The target was a bacterial transcriptional regulator with an XRE-family HTH domain.

Target sequence: MTPFGARLRALRAERGLTQADLAARLTVSAAYLSALEHGRRGRPQPGLVMQICGALDLIWDEAETLKALAARSAPRVTLDTGGLSPLATELVNDLADRLPDLDESTLRDLRDLLRRRAAAPRPGRGTRRSSGRAATAPARRS

Starting minibinder: MSEEEREEVLRDFLEEVKLYTEGRARMFEDQREDGDLDPELARRFFRNFDRNMRKIVRKYRRLLEQ

A model of the two together, with the target as the first chain:
């Protein structure tokens, strides 16, 4: 299950909607909606996310959160280590080998560490185009 | 409203239409590829598309009529 799928299910449940109810609002099959929630549709396209925001009548903060999670919900991520430092290259390979075996506590610690360090803008890197709501812009560096 | 402000509203309108249309197209293709799309669902899909497009138009008409 992806971050997007988990959040979509939670938002739907908070509104008392079944999968069939939300599927009807989107005019898709219940199977399609189930696939979205279980992360079987790849990274959700921005236009799809926009329609879901409308169908759930999300307020601005909820909509922005769902959009951010969708950007982090690619089921396959490829990291090109060309040009990375030796330490960064080693870390990427260690992560690839170990991620399936890490428990949730460890995963949460790693995610939180990365988020703490990423909140500080790096001097001299001026190419980021996402607006910088400080720690809220999700996928700035990869 | 100024001409610059009007142009910005129209640009936002076109961008929202583009995103909405692309999203509906992807949803349609995914369901068709999975065999989930019967003719009745397809008809409801396009009626919903039409209904929501009218909602988008209404939203931006209000912004332009200030």
């Amino acid at each position: 299950m992806t971050p997007f799928g988990a959040r979509l299910r939670a938002l739907r449940a908070e509104r008392g909607l079944t999968q069939a109810d939300l599927a009807a609002r989107l005019t898709v099959s219940a199977a399609y909606l189930s696939a979205l929630e279980h992360g079987r549709r790849g990274r959700p396209q921005p236009g799809l996310v926009m329609q879901i925001c409308g169908a759930l009548d999300l307020i601005w903060d909820e909509a922005e959160t769902l959009k951010a999670l969708a950007a982090r919900s690619a089921p396959r991520v490829t990291l090109d280590t060309g040009g990375l430092s030796p330490l960064a290259t080693e870390l990427v390979n260690d992560l690839a080998d170990r991620l399936p075996d890490l428990d949730e506590s460890t995963l949460r610690d790693l995610r939180d560490l990365l988020r703490r360090r990423a909140a500080a803008p790096r001097p001299g890197r001026g190419t980021r185009r996402s607006s910088g709501r400080a720690a809220t812009a999700p996928a700035r560096r990869s | 409203m100024s001409e610059e402000e009007r142009e910005e509203v129209l640009r936002d309108f076109l961008e929202e239409v583009k995103l909405y249309t692309e999203g509906r197209a992807r949803m349609f293709e995914d369901q068709r590829e999975d065999g989930d799309l019967d003719p009745e669902l397809a008809r409801r899909f396009f009626r919903n598309f039409d209904r929501n497009m009218r909602k988008i138009v209404r939203k931006y008409r209000r912004l332009l009529e200030q």

All structures and outcomes described here came from computational prediction, and none was confirmed by experiment.

## Variant 1: L19V + F45I

Binder L19, in helix 1, grazed target P46, G47 and M50, while F45, in helix 2, brushed target T27 and V28. The variant ranked level with the starting design, which remained the current lead. V19 settled against target P46 and I45 against target T27. Both positions apparently had room for a smaller, branched hydrophobic side chain.

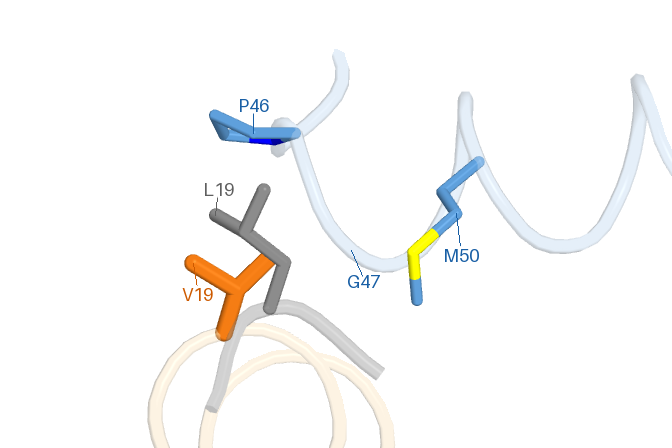
L19V beside target P46, G47 and M50, with the old side chain gray, the new one orange and target residues blue. Here and below, any dashes link polar atoms that lie close in one sampled model; the description keeps to bonds found in a majority of the models.

## Variant 2: E16F + N48Y

In the binder, E16 of helix 1 lay just within reach of target M50, and N48 of helix 2 rested on target T27. This pair ranked far lower and was dropped. No reliable complex was predicted. Either aromatic ring may have been too bulky for a site that had held a polar side chain.

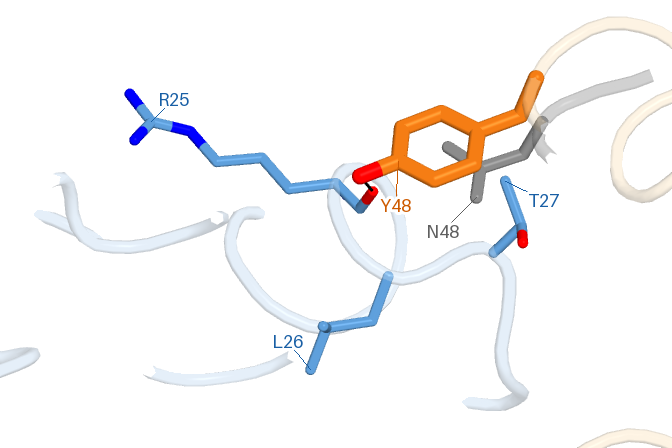
N48Y near target R25, L26 and T27.

## Variant 3: D30I + L41H

Binder D30 hydrogen-bonded to target Y32 and lay against target R41, while binder L41 covered target V28 and S29. In silico, the variant badly underperformed the current lead. Its placement on the target was uncertain. Isoleucine cannot accept the tyrosine's hydrogen bond, and histidine brought polarity next to a valine, so either mutation could have contributed.

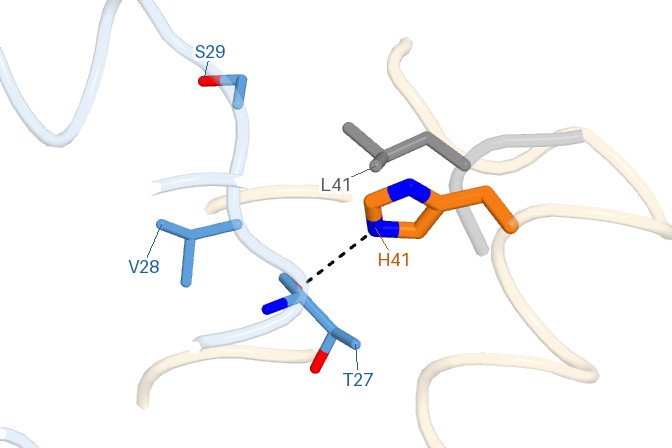
L41H with target T27, V28 and S29.

## Variant 4: R24A + Q31L

Both mutations fell in binder helix 1. R24 hydrogen-bonded to target T27, Q51 and the L26 backbone. Q31 bonded to the target's S29 backbone and leaned on V28 and Y32. The variant ranked far lower and was discarded. It had no dependable binding mode, plausibly because neither new side chain could form the directional bonds that had positioned the helix.

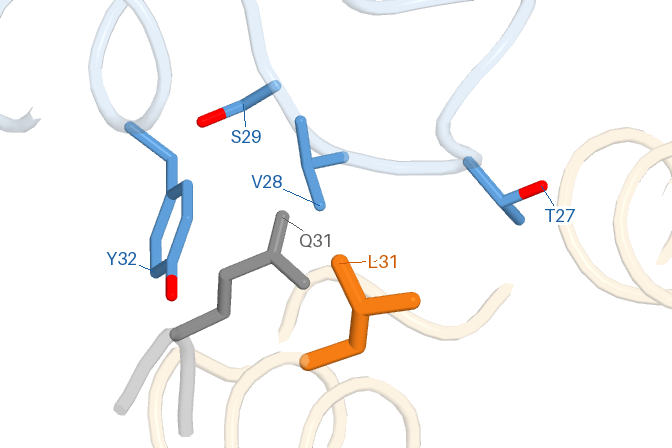
Q31L among target T27, V28, S29 and Y32.

## Variant 5: R24S + M27Y + D36N

Besides the hydrogen-bonding R24, this variant altered binder M27, nestled among target V28, Y32 and L48, and the binder's loop residue D36, next to target S29. It ranked far below the current lead. The prediction did not settle on a complex. Serine probably lacked arginine's reach, and a rigid tyrosine may have fitted poorly where methionine could bend.

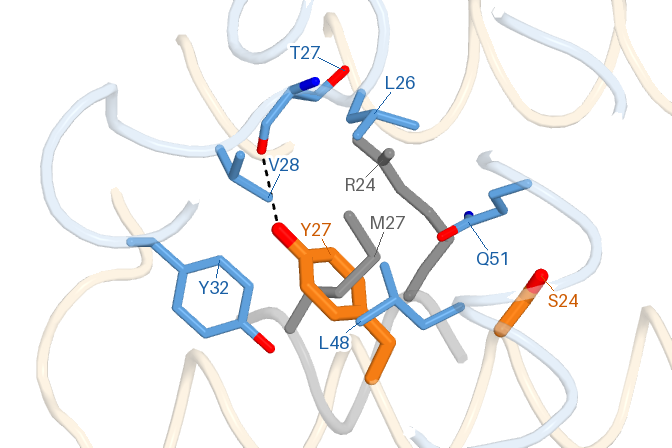
M27Y and R24S with target L26, T27, V28, Y32, L48 and Q51.

## Variant 6: Q31R + D34Y + D36E

Binder Q31 had bonded to the target's S29 backbone, D34 had formed a salt bridge with target R41, and D36 had adjoined target S29. The combination underperformed heavily in silico and was set aside. No trustworthy arrangement emerged. Removing an acid and adding an arginine near target R41 may have turned local attraction into repulsion.

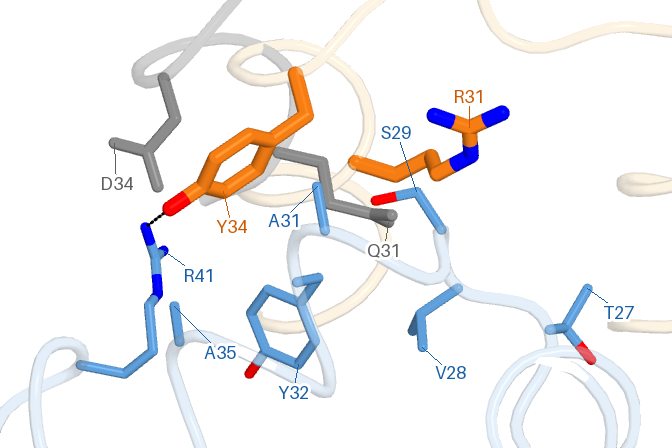
Q31R and D34Y near target T27, V28, S29, A31, Y32, A35 and R41.

## Variant 7: Y20N + G23E + Q31I

Along binder helix 1, Y20 lay against target M50 and Q51, G23 skimmed target Q45, G47, L48 and Q51, and Q31 bonded to the target's S29 backbone. The result ranked far lower, leaving the current lead in place. The docking was unresolved. Glutamate may have crowded the close approach that glycine allowed, although the lost glutamine bond was also a plausible cause.

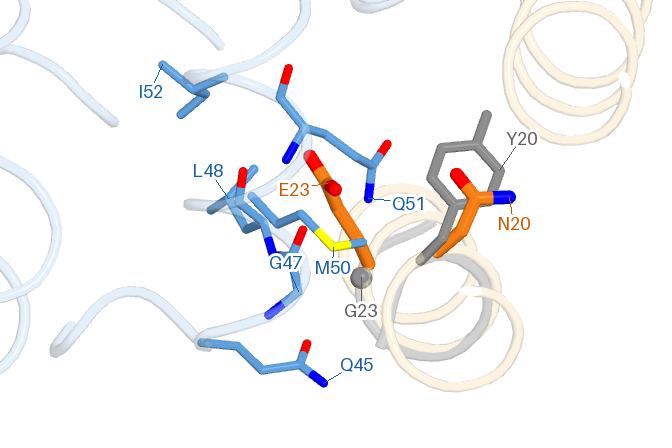
G23E and Y20N, superposed on the earlier design's pose, with target Q45, G47, L48, M50, Q51 and I52.

## Variant 8: R26I + F45N

Binder R26 rested against target Q45, and binder F45 made only glancing contact with target T27 and V28. The ranking hardly moved, and neither mutation was kept. I26 preserved the contact with target Q45, while N45 hydrogen-bonded to the target's T27 backbone. Neither the charge at binder position 26 nor the ring at 45 appeared necessary.

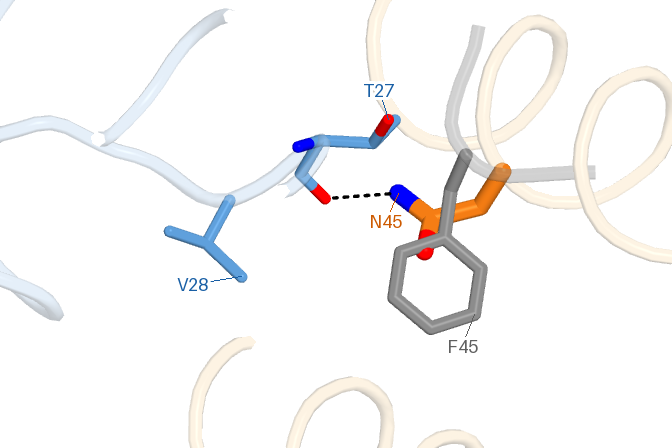
F45N beside target T27 and V28.

## Variant 9: E22Q + M27A + D30A

In binder helix 1, E22 lightly touched target Q45, M27 sat among target V28, Y32 and L48, and D30 bonded to target Y32 beside target R41. This variant fell far down the ranking and was rejected. No credible complex formed in the model. D30 had now been replaced in both this variant and variant 3, which suggested a role for its carboxylate without isolating it.

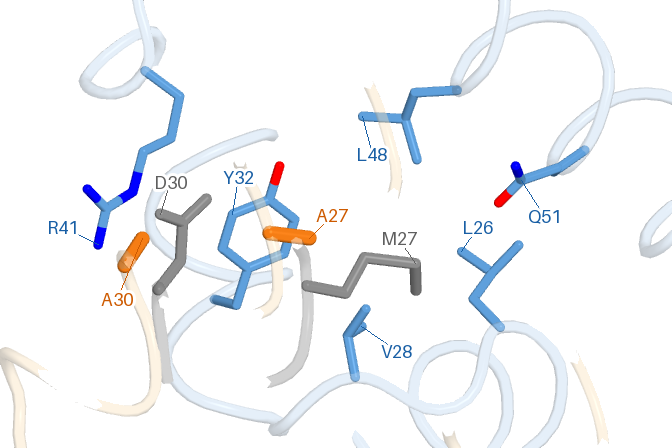
M27A and D30A with target L26, V28, Y32, R41, L48 and Q51.

## Variant 10: L19R + L41G

One binder leucine, L19, bordered target P46, G47 and M50, and the other, L41, lay over target V28 and S29. Replacing both produced a far lower rank, so the current lead stood. The binder's position could not be predicted reliably. A long, charged arginine may have suited the nonpolar patch around target P46 poorly, though its effect could not be separated from the glycine's.

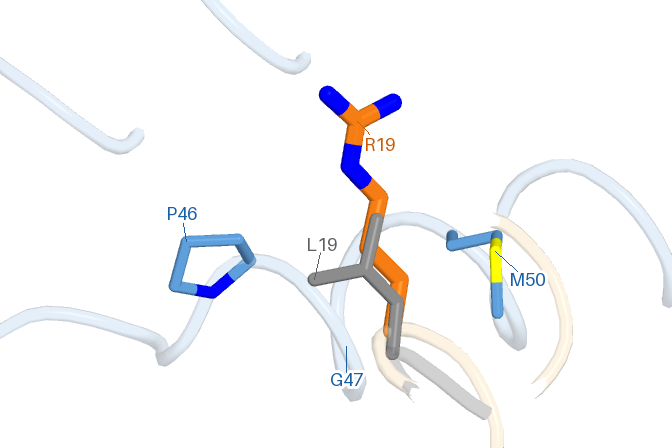
L19R, superposed on the earlier design's pose, with target P46, G47 and M50.

## Variant 11: D34N + L41V + R44T

Binder D34 paired with target R41, binder L41 contacted target V28 and S29, and binder R44 just reached target T27. The variant underperformed by a wide margin in silico and was abandoned. Its predicted geometry was unreliable. Asparagine lacks the charge for a salt bridge, and the β-branched valine and threonine may also have destabilized helix 2.

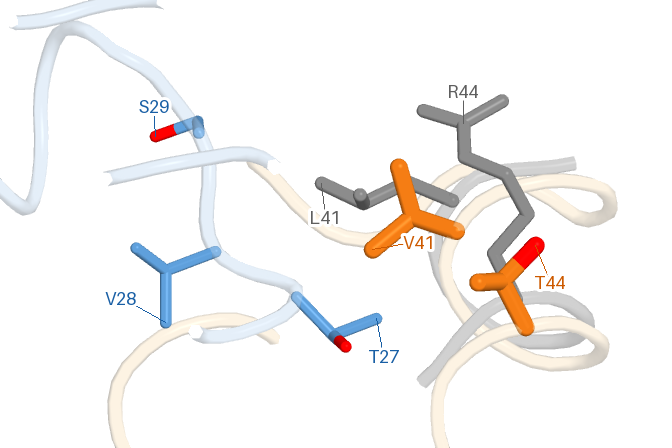
L41V and R44T near target T27, V28 and S29.

## Variant 12: Y20F + R44K

Binder Y20 leaned on target M50 and Q51, while binder R44 lay at the fringe of target T27. These conservative mutations ranked about even with the current lead and were not adopted. F20 stayed against target Q51, and K44 met target T27. The tyrosine hydroxyl and arginine guanidinium seemed to contribute little.

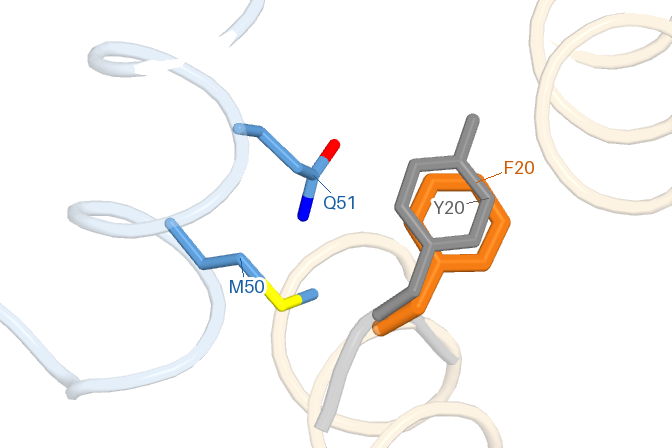
Y20F beside target M50 and Q51.

## Variant 13: K18Y + R26Q

In binder helix 1, K18 had no consistent partner on the target, and R26 lay against target Q45. The variant outperformed the starting design in silico and became the current lead.

Y18 made no steady contact, but Q26 hydrogen-bonded to the backbone of target R43 and Q45 and touched target L48. Nearby, binder L19 closed onto target P46 and G47, and binder E22 onto target Q45. A neutral amide probably suited the exposed backbone of this arginine-bearing loop, although a contribution from K18Y could not be excluded.

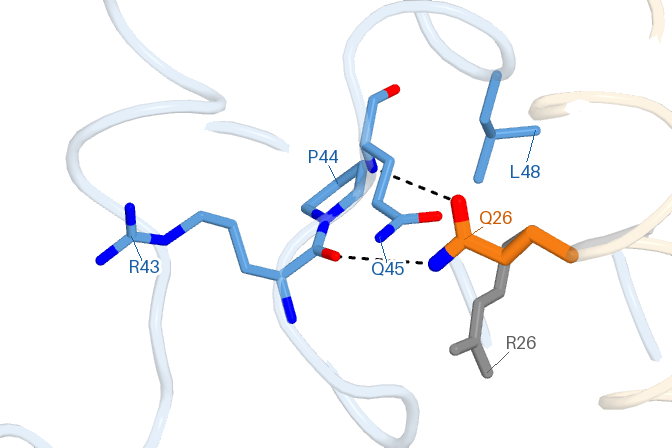
R26Q with target R43, P44, Q45 and L48, the old binder superposed on the new pose.

## Variant 14: Y20L + M27A

In the current lead, binder Y20 contacted target Q51 and bonded to it through the main chain, while M27 touched target V28, Y32, L48 and Q51. The variant ranked higher and took over as the current lead.

L20 kept the main-chain bond, A27 reached only target Y32, and binder Q26 and F45 gained contact with target P44 and T27, respectively. The contacts did not readily explain the gain. Alanine was evidently tolerated here, hinting that variant 9 had suffered from its other mutations or its different background.

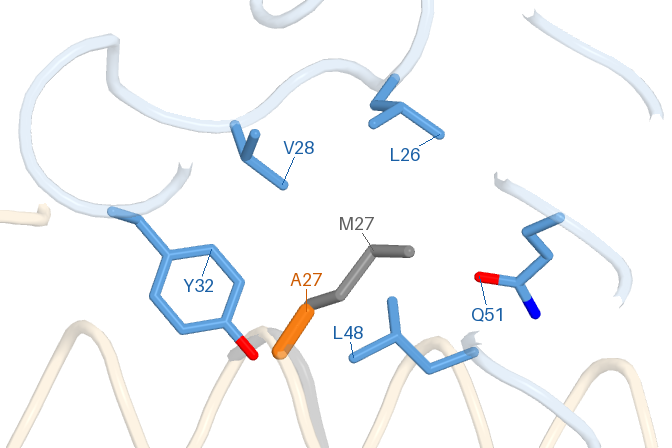
M27A among target L26, V28, Y32, L48 and Q51.

## Variant 15: A25G + A27M + N52Q

Binder A27 touched only target Y32, and neither A25 in helix 1 nor N52 in helix 2 had a stable target contact. Together the mutations outperformed the current lead in silico, and all were carried forward.

The restored M27 spread across target L26, V28, Y32, L48 and Q51, and Q52 hydrogen-bonded to target Q51. G25 had no steady partner. Fuller hydrophobic packing and glutamine's extra reach were both plausible reasons, but neither was tested alone.

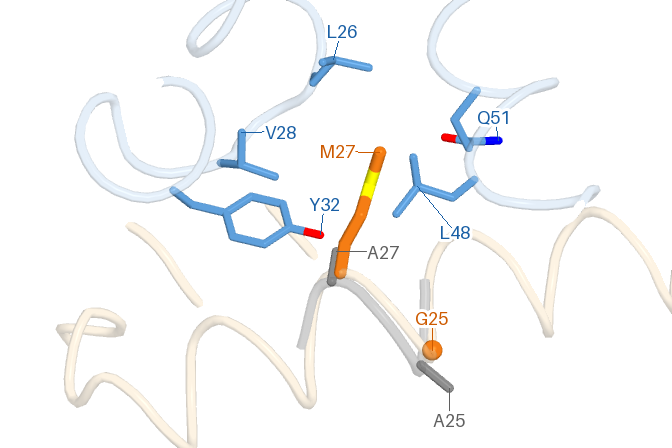
A27M and A25G with target L26, V28, Y32, L48 and Q51.

## Variant 16: R24T + M27I + Q31F

Binder R24 bonded to target L26, T27 and Q51, M27 filled the adjoining hydrophobic patch, and Q31 bonded to the target's S29 backbone. The variant ranked far lower and was not retained. No convincing complex was found. As in variant 4, the hydrogen bonds on both sides of binder position 27 were probably lost, and isoleucine's branching may have added strain.

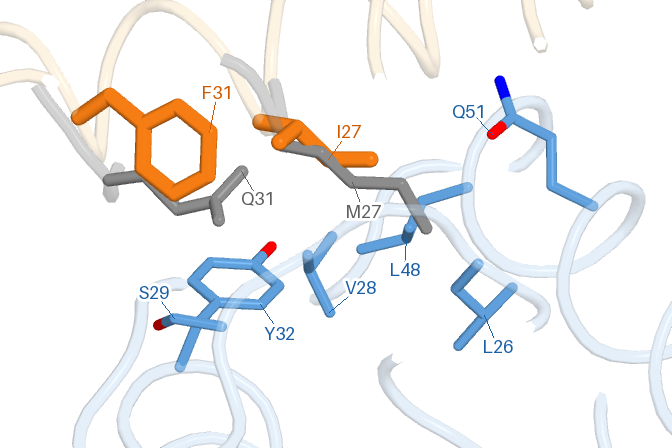
M27I and Q31F with target L26, V28, S29, Y32, L48 and Q51.

## Variant 17: F45S + R47E

In binder helix 2, F45 now rested on target V28, while R47 had no regular contact. The rank was essentially unchanged, and so was the current lead. S45 only grazed target T27, and E47 stayed clear of the target. Binder L41 and N48 gained interactions with target T27, perhaps offsetting the missing ring and a few contacts lost from helix 1.

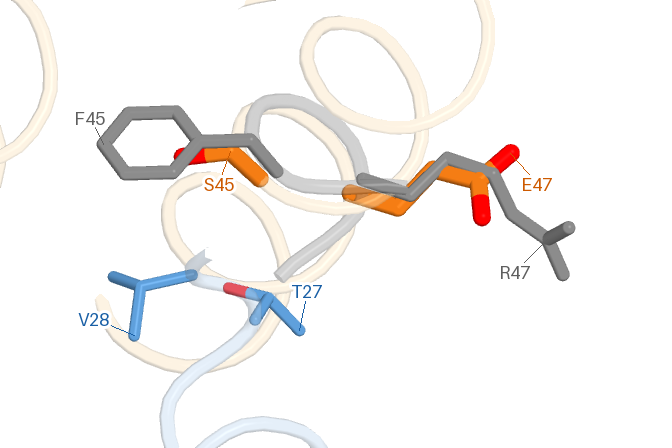
F45S and R47E near target T27 and V28.

## Variant 18: R24K + Q52Y

Binder R24 and Q52 both hydrogen-bonded to target Q51, and R24 also bonded to target T27 and the L26 backbone. In silico, the variant greatly underperformed the current lead and was discarded.

K24 retained only the bond to target Q51, which Y52 scarcely reached. Lysine conserved the charge, but its single amino group apparently could not span the partners bridged by a broad guanidinium. The lost Q52 bond may have shared responsibility.

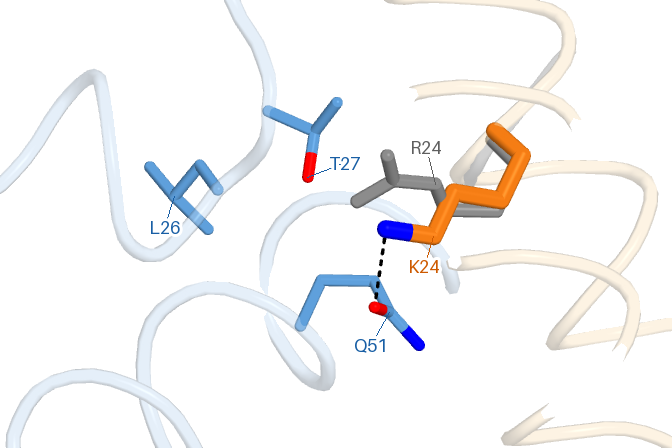
R24K with target L26, T27 and Q51.

## Variant 19: L41G + N48D

On binder helix 2, L41 covered target V28 and S29, and N48 adjoined target T27. The variant ranked on a par with the current lead and did not replace it. G41 had no lasting contact, while the similarly sized D48 stayed against target T27. The leucine thus seemed dispensable in this background, which cast suspicion on L19R in variant 10.

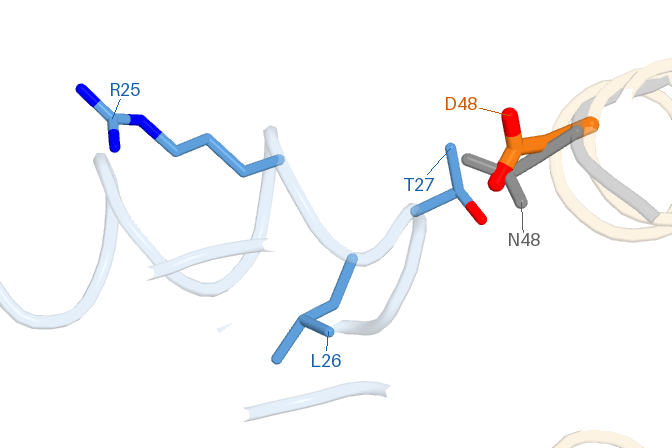
N48D near target R25, L26 and T27.

## What the predictions favored

The best design was variant 15, which ranked far higher than the start and had a confidently predicted interface. It carried K18Y + Y20L + A25G + R26Q + N52Q.

Final sequence: MSEEEREEVLRDFLEEVYLLTEGRGQMFEDQREDGDLDPELARRFFRNFDRQMRKIVRKYRRLLEQ

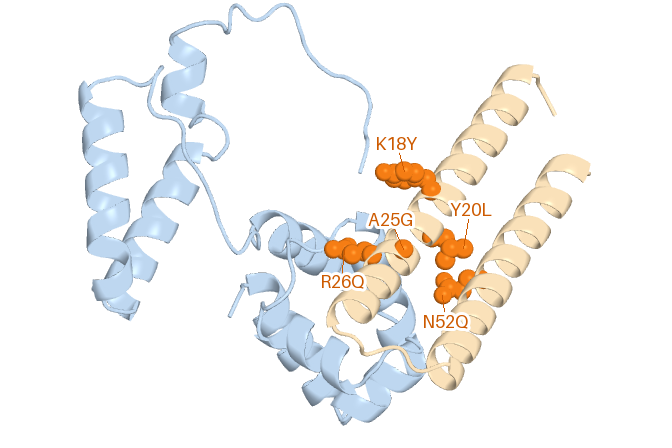
The whole final complex, with the target pale blue, the binder pale orange and side chains that differ from the start as orange spheres.

The predictions favored an interface carried mainly by binder helix 1. At its center, a flexible methionine at position 27 covered target L26, V28, Y32 and L48, although alanine was tolerated in one background. Around it, the preferred side chains were arginine at 24 to bridge target L26, T27 and Q51, glutamine at 26 for the backbone of target R43 and Q45, and glutamine at 31 for the backbone of target S29. Acids at binder positions 30, 33 and 34 formed salt bridges with target R41, and D30 also bonded to target Y32.

At the edges, the models accepted leucine or valine at binder position 19, against target P46, and placed glutamine at 52 within bonding distance of target Q51. Binder positions 20, 41 and 45 were more permissive.

Every variant that replaced binder R24, D30, Q31 or D34 ranked far lower, always in company with other mutations. The predictions therefore argued for preserving these polar contacts and, more tentatively, for avoiding arginine at binder position 19, a large side chain at 23 and aromatic bulk at 16 or 48.